Substitutions in a nanobody against a YgjP-like protein

The target is a YgjP-like metallopeptidase domain-containing protein from Alphaproteobacteria.

Target sequence: MSAAAEFEIVRHPTARRIRLTLDPASGRARLIVPKRAALKSAVAWAQGKAEWIAEQRARLPQPRPFAPGLVLTVADTVLTIDWQPGSRRRVEAVGETLSLSGPIETLPRRVETWLKRQALELLTEETAYYAARAGVTVARVATGDPRGRWGSCAHDGAIRYSWRLILAPGFVRRATVAHEVAHRVHMNHAPAFHALVAQLYGEDPTPARAWLREHGAALHWVGRSS

Starting nanobody, numbered sequentially rather than by an antibody scheme: EVQLVESGGGLVQPGGSLRLSCAASGFFFGVKAMSWVRQAPGKGLEWVATIFGNGSIIDYVDSVKGRFTISRDNAKKSLYLQMNSLRAEDTAVYYCAKMSFPRGEIDSRGQGTLVTVSS

The predicted pose of the binder on its target:
Amino acid sequence: MSAAAEFEIVRHPTARRIRLTLDPASGRARLIVPKRAALKSAVAWAQGKAEWIAEQRARLPQPRPFAPGLVLTVADTVLTIDWQPGSRRRVEAVGETLSLSGPIETLPRRVETWLKRQALELLTEETAYYAARAGVTVARVATGDPRGRWGSCAHDGAIRYSWRLILAPGFVRRATVAHEVAHRVHMNHAPAFHALVAQLYGEDPTPARAWLREHGAALHWVGRSS
Amino acid sequence: EVQLVESGGGLVQPGGSLRLSCAASGFFFGVKAMSWVRQAPGKGLEWVATIFGNGSIIDYVDSVKGRFTISRDNAKKSLYLQMNSLRAEDTAVYYCAKMSFPRGEIDSRGQGTLVTVSS
């Protein structure tokens, strides 16, 4: 009996049937319930699916916690985490290593903070480049860790990216940046939007979307223990 | 501390070629947009070319397109400018520059390397 199965319950206004899904980026199960369906019945049905949930989770990418010896690709540069004991030293890329020292329990937070800072700097520069090419302004650039998107553009011109884009190949990152900048001109995904993306990016963005479809979930597991 | 050291300048006849190099240190080179800028005698700074990140975004001033090629080697923390079909108007001190965005201002530059194109 799997009464302890944990999932997020979502009443969906247009869903026609009860569905159970697994988010590959988070590993969290979601129970989608039609607006008028009996919630108790939906939960009971989902609780009977613990084996299916376990099977789907077993297929998720392996966690890659930040630890000494972890190999990262940062802005297409391969870096190996090189931690040393002793007095705290700032995180720094030196040759092919990401070097730091100090209490080992601080390593995950310090590496993540360094990665987020590099990501913000890089994405800000690339956004400025594409914005100039598109003849638009961008109100601000920020990073976060959204589970369902790699980037977003608000109506006010604020653009937000997943910091994890710095771990993706440059052609993927650039296509994502061009996509979000194109939203400063077209807020929908009509043909004119896609034409602008291709013009800004300078080539067909389909390979970048395919890469994210195949490999994107694995990026969410970098820096996670479980 | 950011350090940028240019090399490879010299005297060359029109139509000739030179390859400039820049060694960088003191920052994570792989995430920074890098540029070549030049200053002809008695003139202000002129932007020549910019290369972003891992080298996949590149832009040039119109007067050098097709003749100059900017490149980078992030593992060696090096920036390059291959200059072909040189003209007298290309005579200048060339600087390797780390750029500051969003305005594209020079954050740091080296001491420069002189390129003289003369018959």

All structures and binding changes described here are computational predictions, not experimental observations.

Problem 1. Binder I57, in CDR2, rests against target Y129, Y130 and R174. What does I57P do?

Solution. Predicted binding is greatly improved, and this mutant becomes the best design so far. P57 keeps only the contact with target Y129, but binder F52 now reaches target E126, and binder N54 gains a hydrogen bond to target R174. Proline restricts the backbone and may hold the loop in a shape that places its neighbors better.

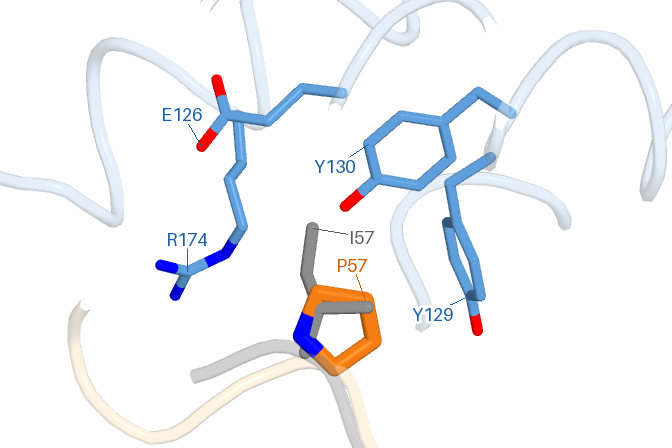
I57P beside target E126, Y129, Y130 and R174, with the old side chain gray, the new one orange and target residues blue. These views use one predicted model apiece and draw its polar contacts as dashes; the description keeps to bonds found in a majority of the models.

Problem 2. Binder G30, in CDR1, just grazes target A75 and T77. How does G30F fare?

Solution. It brings a large predicted loss and is dropped. The model finds no reliable placement for the nanobody. There may be no room for a ring here, or the loop may need the backbone freedom of glycine.

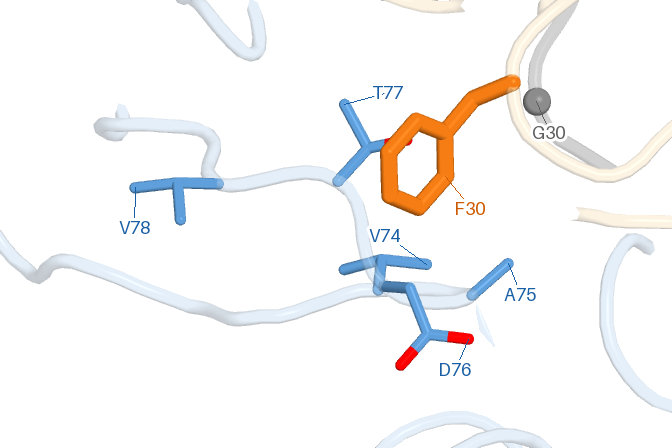
G30F laid onto the earlier design's pose, with target V74 through V78.

Problem 3. In CDR2, binder N54 hydrogen bonds to target D76 and R174, while binder D59 brushes target Y129. What follows from combining N54F and D59G?

Solution. The pair is expected to reduce affinity sharply, so neither substitution is kept. No dependable complex emerges. Phenylalanine cannot make the side-chain hydrogen bonds of asparagine, and glycine may loosen the loop, but their effects cannot be separated.

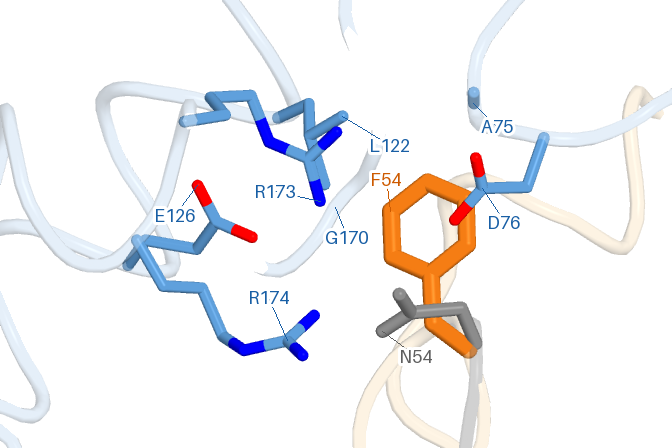
N54F with nearby target residues, including D76, E126, R173 and R174.

Problem 4. Binder K32, in CDR1, forms salt bridges with target E121 and E125. What is the effect of K32Y?

Solution. The predicted effect is strongly negative, and K32 stays. The mutant's position on the target is uncertain. These glutamates lie one helical turn apart, and a neutral ring is probably a poor replacement for a flexible, positive side chain that can reach both.

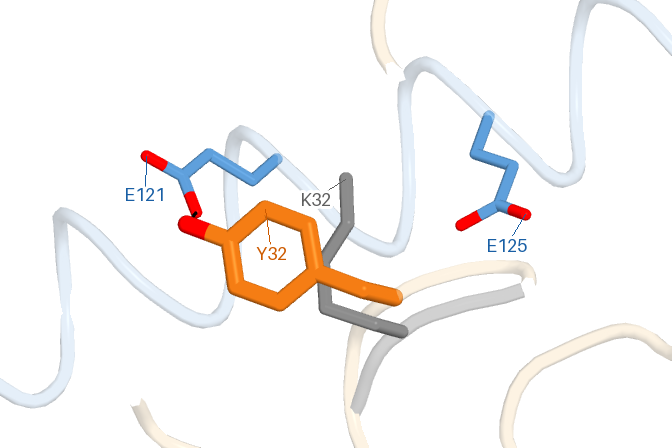
K32Y next to target E121 and E125.

Problem 5. Binder F28, in CDR1, nestles among target V74, T77, L79, A93, W114 and Q118, and binder P57 lies against target Y129. How does a mutant with F28H and P57A compare?

Solution. Predicted binding is greatly reduced relative to the best design so far, which is retained. There is no trustworthy pose to inspect. The more polar histidine may suit the largely hydrophobic pocket poorly, while alanine gives up the rigidity of proline. Either or both could be responsible.

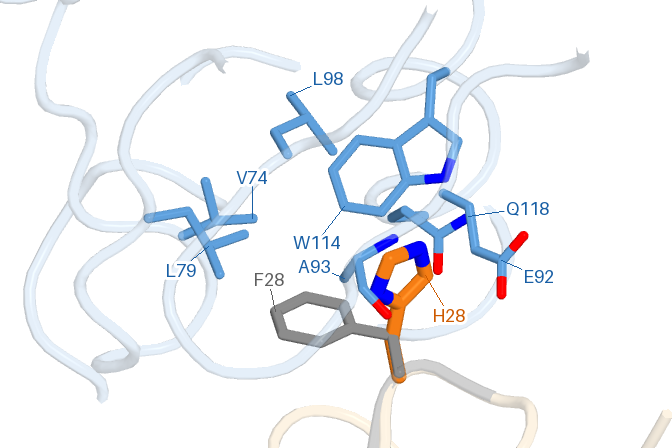
F28H superimposed on the earlier design's pose, among target residues including V74, L79, A93, W114 and Q118.

Problem 6. Binder F101, in CDR3, leans on target E125. What happens with F101I?

Solution. The substitution is predicted to strengthen binding and is carried forward. I101 still meets target E125, and binder P102 gains contact with target A128. The new side chain may let the neighboring part of the loop settle against the helix.

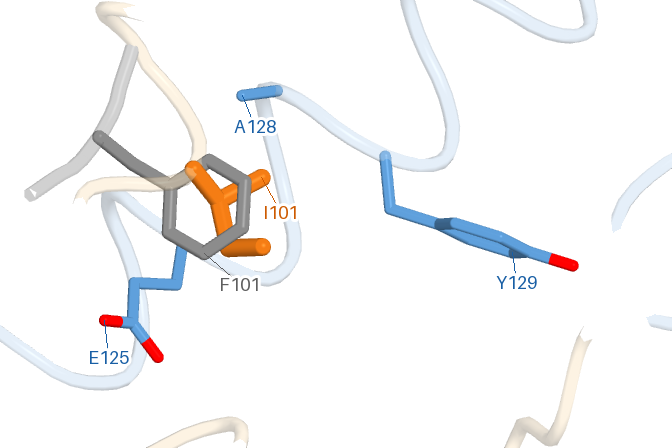
F101I with target E125, A128 and Y129.

Problem 7. Binder S56, in CDR2, now makes only glancing contact with target R174, and binder S100, in CDR3, has no persistent partner on the target. What do S56L and S100N do together?

Solution. They give a predicted gain, and both are kept. L56 lies against target R174, while N100 still makes no lasting contact. Leucine covering the hydrocarbon stem of arginine is a plausible reason, although an indirect effect of N100 cannot be excluded.

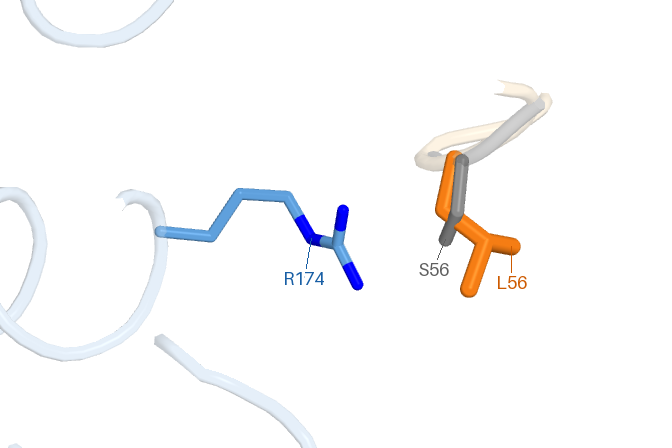
S56L beside target R174.

Problem 8. Binder A33, in CDR1, hydrogen bonds through its backbone to target E125. How does A33V affect the design?

Solution. Predicted binding is reduced, so the mutant is set aside. V33 presses against target E125 in place of the hydrogen bond, and binder D59 gains a hydrogen bond to target Y129. However, binder K32 loses its salt bridge to target E125, and binder N54 its hydrogen bond to target D76. In this setting, the added bulk seems to disturb polar contacts worth more than the new ones.

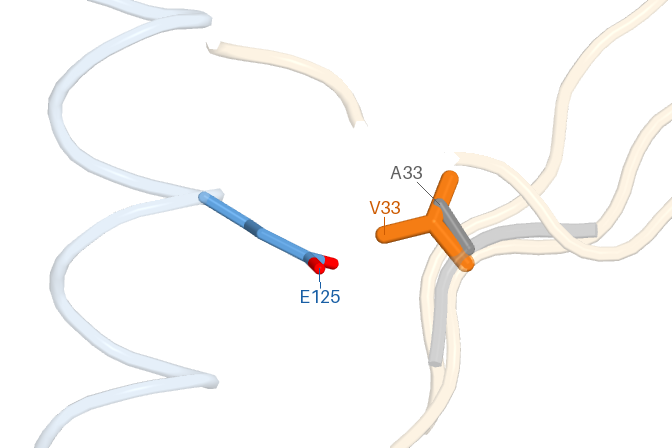
A33V next to target E125.

Problem 9. With the backbone of binder A33 still bonded to target E125, what does A33Y do?

Solution. It is predicted to weaken binding severely and is discarded. The model cannot settle on a bound arrangement. A tyrosine ring is probably too large for a position so close to the target helix.

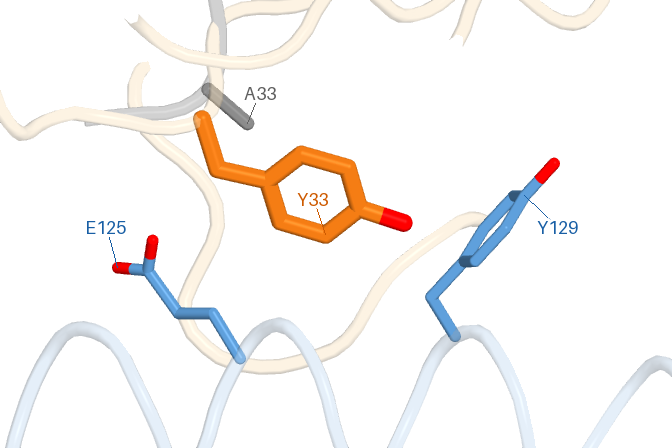
A33Y with target E125 and Y129.

Problem 10. Binder N54 hydrogen bonds to target D76 and R174, and binder P102, in CDR3, rests on target T124 and A128. What comes of N54D with P102A?

Solution. The pair is expected to enhance affinity and joins the best design so far. D54 forms salt bridges with target R173 and R174, although it lies near the like charges of target D76 and E126. The backbones of binder I101 and A102 now hydrogen bond to target E125, which gives up its bonds to binder K32 and A33. The two arginines may outweigh the repulsion, and alanine supplies a backbone NH that proline lacks. Neither substitution is tested alone, so the credit cannot be divided.

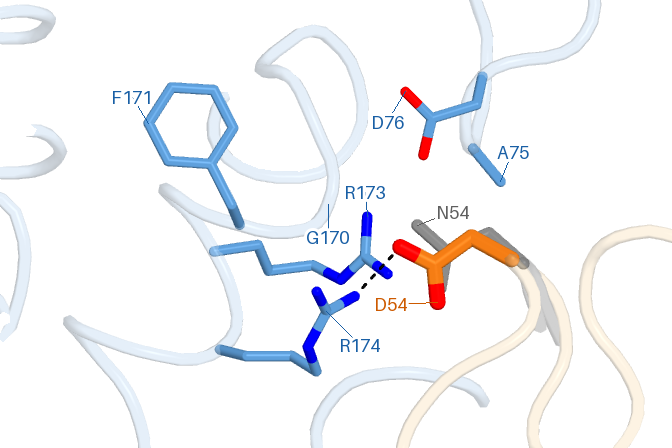
N54D among target residues including D76, G170, R173 and R174.

Problem 11. Binder M99, in CDR3, only skims target E125. What is the result of M99I?

Solution. Predicted binding is essentially unchanged, and M99 remains. Isoleucine makes similarly faint contact with target E125, which suggests that neither side chain contributes much directly.

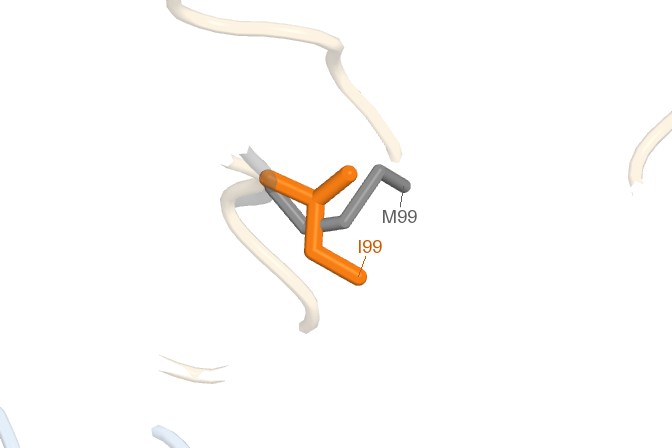
M99I, with no target residue near enough to be drawn.

Problem 12. Binder V31, in CDR1, lightly touches target A75, Q118 and L122, while binder L56 sits against target R174. How do V31E and L56F fare together?

Solution. The result is a large predicted loss, and neither is adopted. E31 fits more closely against the same three residues but brings its negative charge near target E121. F56 maintains contact with target R174. Binder F28 loses contact with target Q118, and binder D54 is no longer close to target E126. Repulsion and partial burial of the new glutamate are likely costs, though F56 may share the blame.

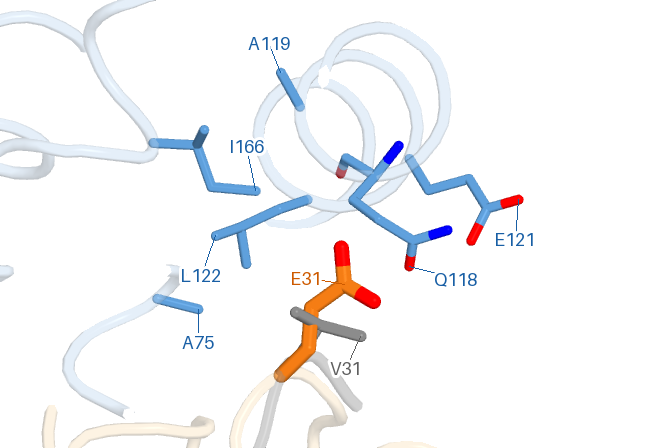
V31E with target residues including A75, Q118, E121 and L122.

Problem 13. Binder I101 rests on target E125 and hydrogen bonds to it through the backbone. What does I101Y change?

Solution. The predicted effect is about neutral, so I101 stays in the best design so far. Y101 preserves the backbone bond and shifts its packing to target A128 and Y129, while binder D59 loses contact with target Y129. These changes may roughly cancel.

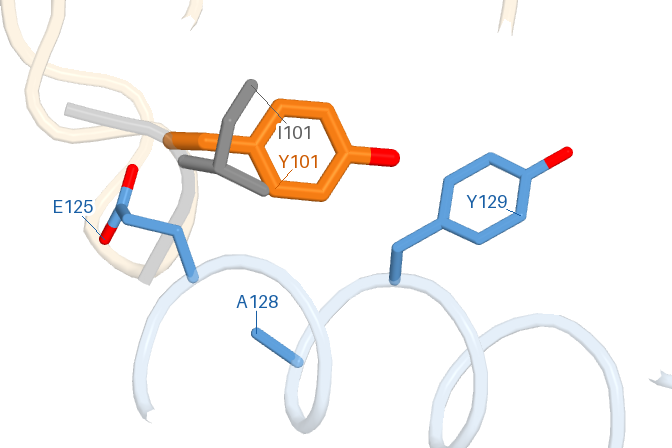
I101Y beside target E125, A128 and Y129.

Problem 14. Binder F52, in CDR2, lies across target E125, E126 and Y129, and binder D54 touches target D76 while pairing with target R173 and R174. What is expected of F52Y with D54E?

Solution. Predicted binding is much reduced, and both substitutions are dropped. Y52 loses contact with target E126. E54 keeps both salt bridges, stays near target D76 and adds a hydrogen bond to the backbone of target G170. Target E125 switches from the backbones of binder I101 and A102 back to binder K32 and A33, and binder D59 leaves target Y129. Two modest enlargements may be enough to shift the interface, though the share of each is unknown.

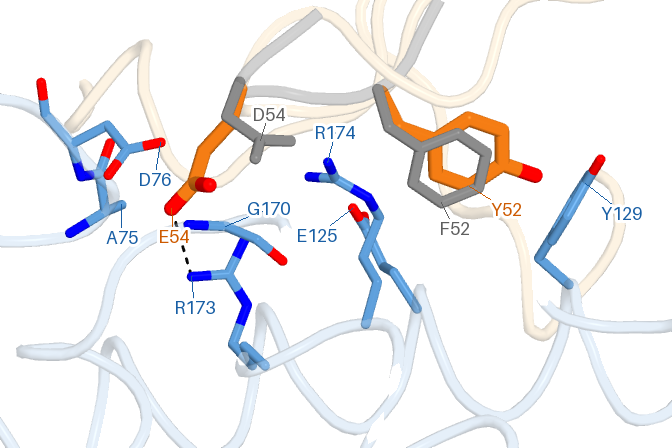
F52Y and D54E with target residues including D76, E125, Y129, G170, R173 and R174.

Problem 15. Binder A33 now has no consistent target contact, while binder I101 retains its packing and backbone bond with target E125. What happens when A33V and I101Y are combined?

Solution. Predicted binding is improved, and both are kept. V33 meets target E125. Y101 holds the backbone bond and lies on target A128 and Y129, while binder D59 again loses contact with target Y129. Since I101Y alone is neutral, valine appears to help, at least alongside tyrosine. Its earlier penalty may have disappeared because target E125 is now held by CDR3 and no longer depends on binder K32 and A33.

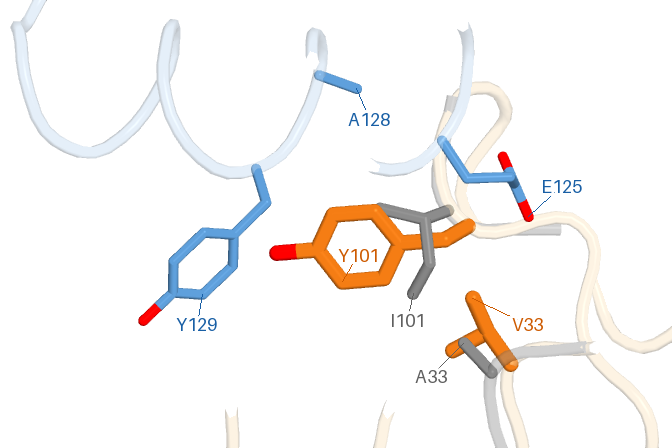
A33V and I101Y with target E125, A128 and Y129.

This last mutant is the best overall, with a large predicted gain over the starting nanobody and a confidently modelled interface. It differs from the start by A33V, N54D, S56L, I57P, S100N, F101Y and P102A.

Final sequence: EVQLVESGGGLVQPGGSLRLSCAASGFFFGVKVMSWVRQAPGKGLEWVATIFGDGLPIDYVDSVKGRFTISRDNAKKSLYLQMNSLRAEDTAVYYCAKMNYARGEIDSRGQGTLVTVSS

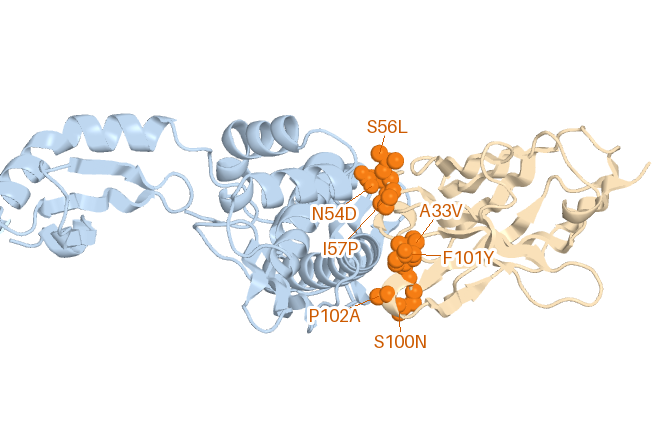
The whole final complex, with the target pale blue, the binder pale orange and side chains that differ from the start as orange spheres.

The predictions favor a binder that holds the target helix from E121 to Y129 with all three loops. In CDR1, that means a hydrophobic ring at position 28 for the pocket around target W114, glycine at 30, and a positive side chain at 32 for target E121. In CDR2, they favor phenylalanine at 52 and proline at 57 against target Y129, a short acidic side chain at 54 for target R173 and R174, and leucine at 56 against target R174. In CDR3, they favor backbone NH groups at 101 and 102 for target E125, with isoleucine or tyrosine at 101. Valine at binder position 33 is favored in the design that has these backbone bonds and Y101. The preferences at binder positions 28, 52, 54, 56 and 102 are less certain because they rest on paired substitutions.

The predictions argue against large rings at binder positions 30 and 33 and against replacing the lysine at 32 with a neutral ring. More tentatively, they disfavor an acid at binder position 31, near target E121, and enlarging binder residues 52 and 54 together.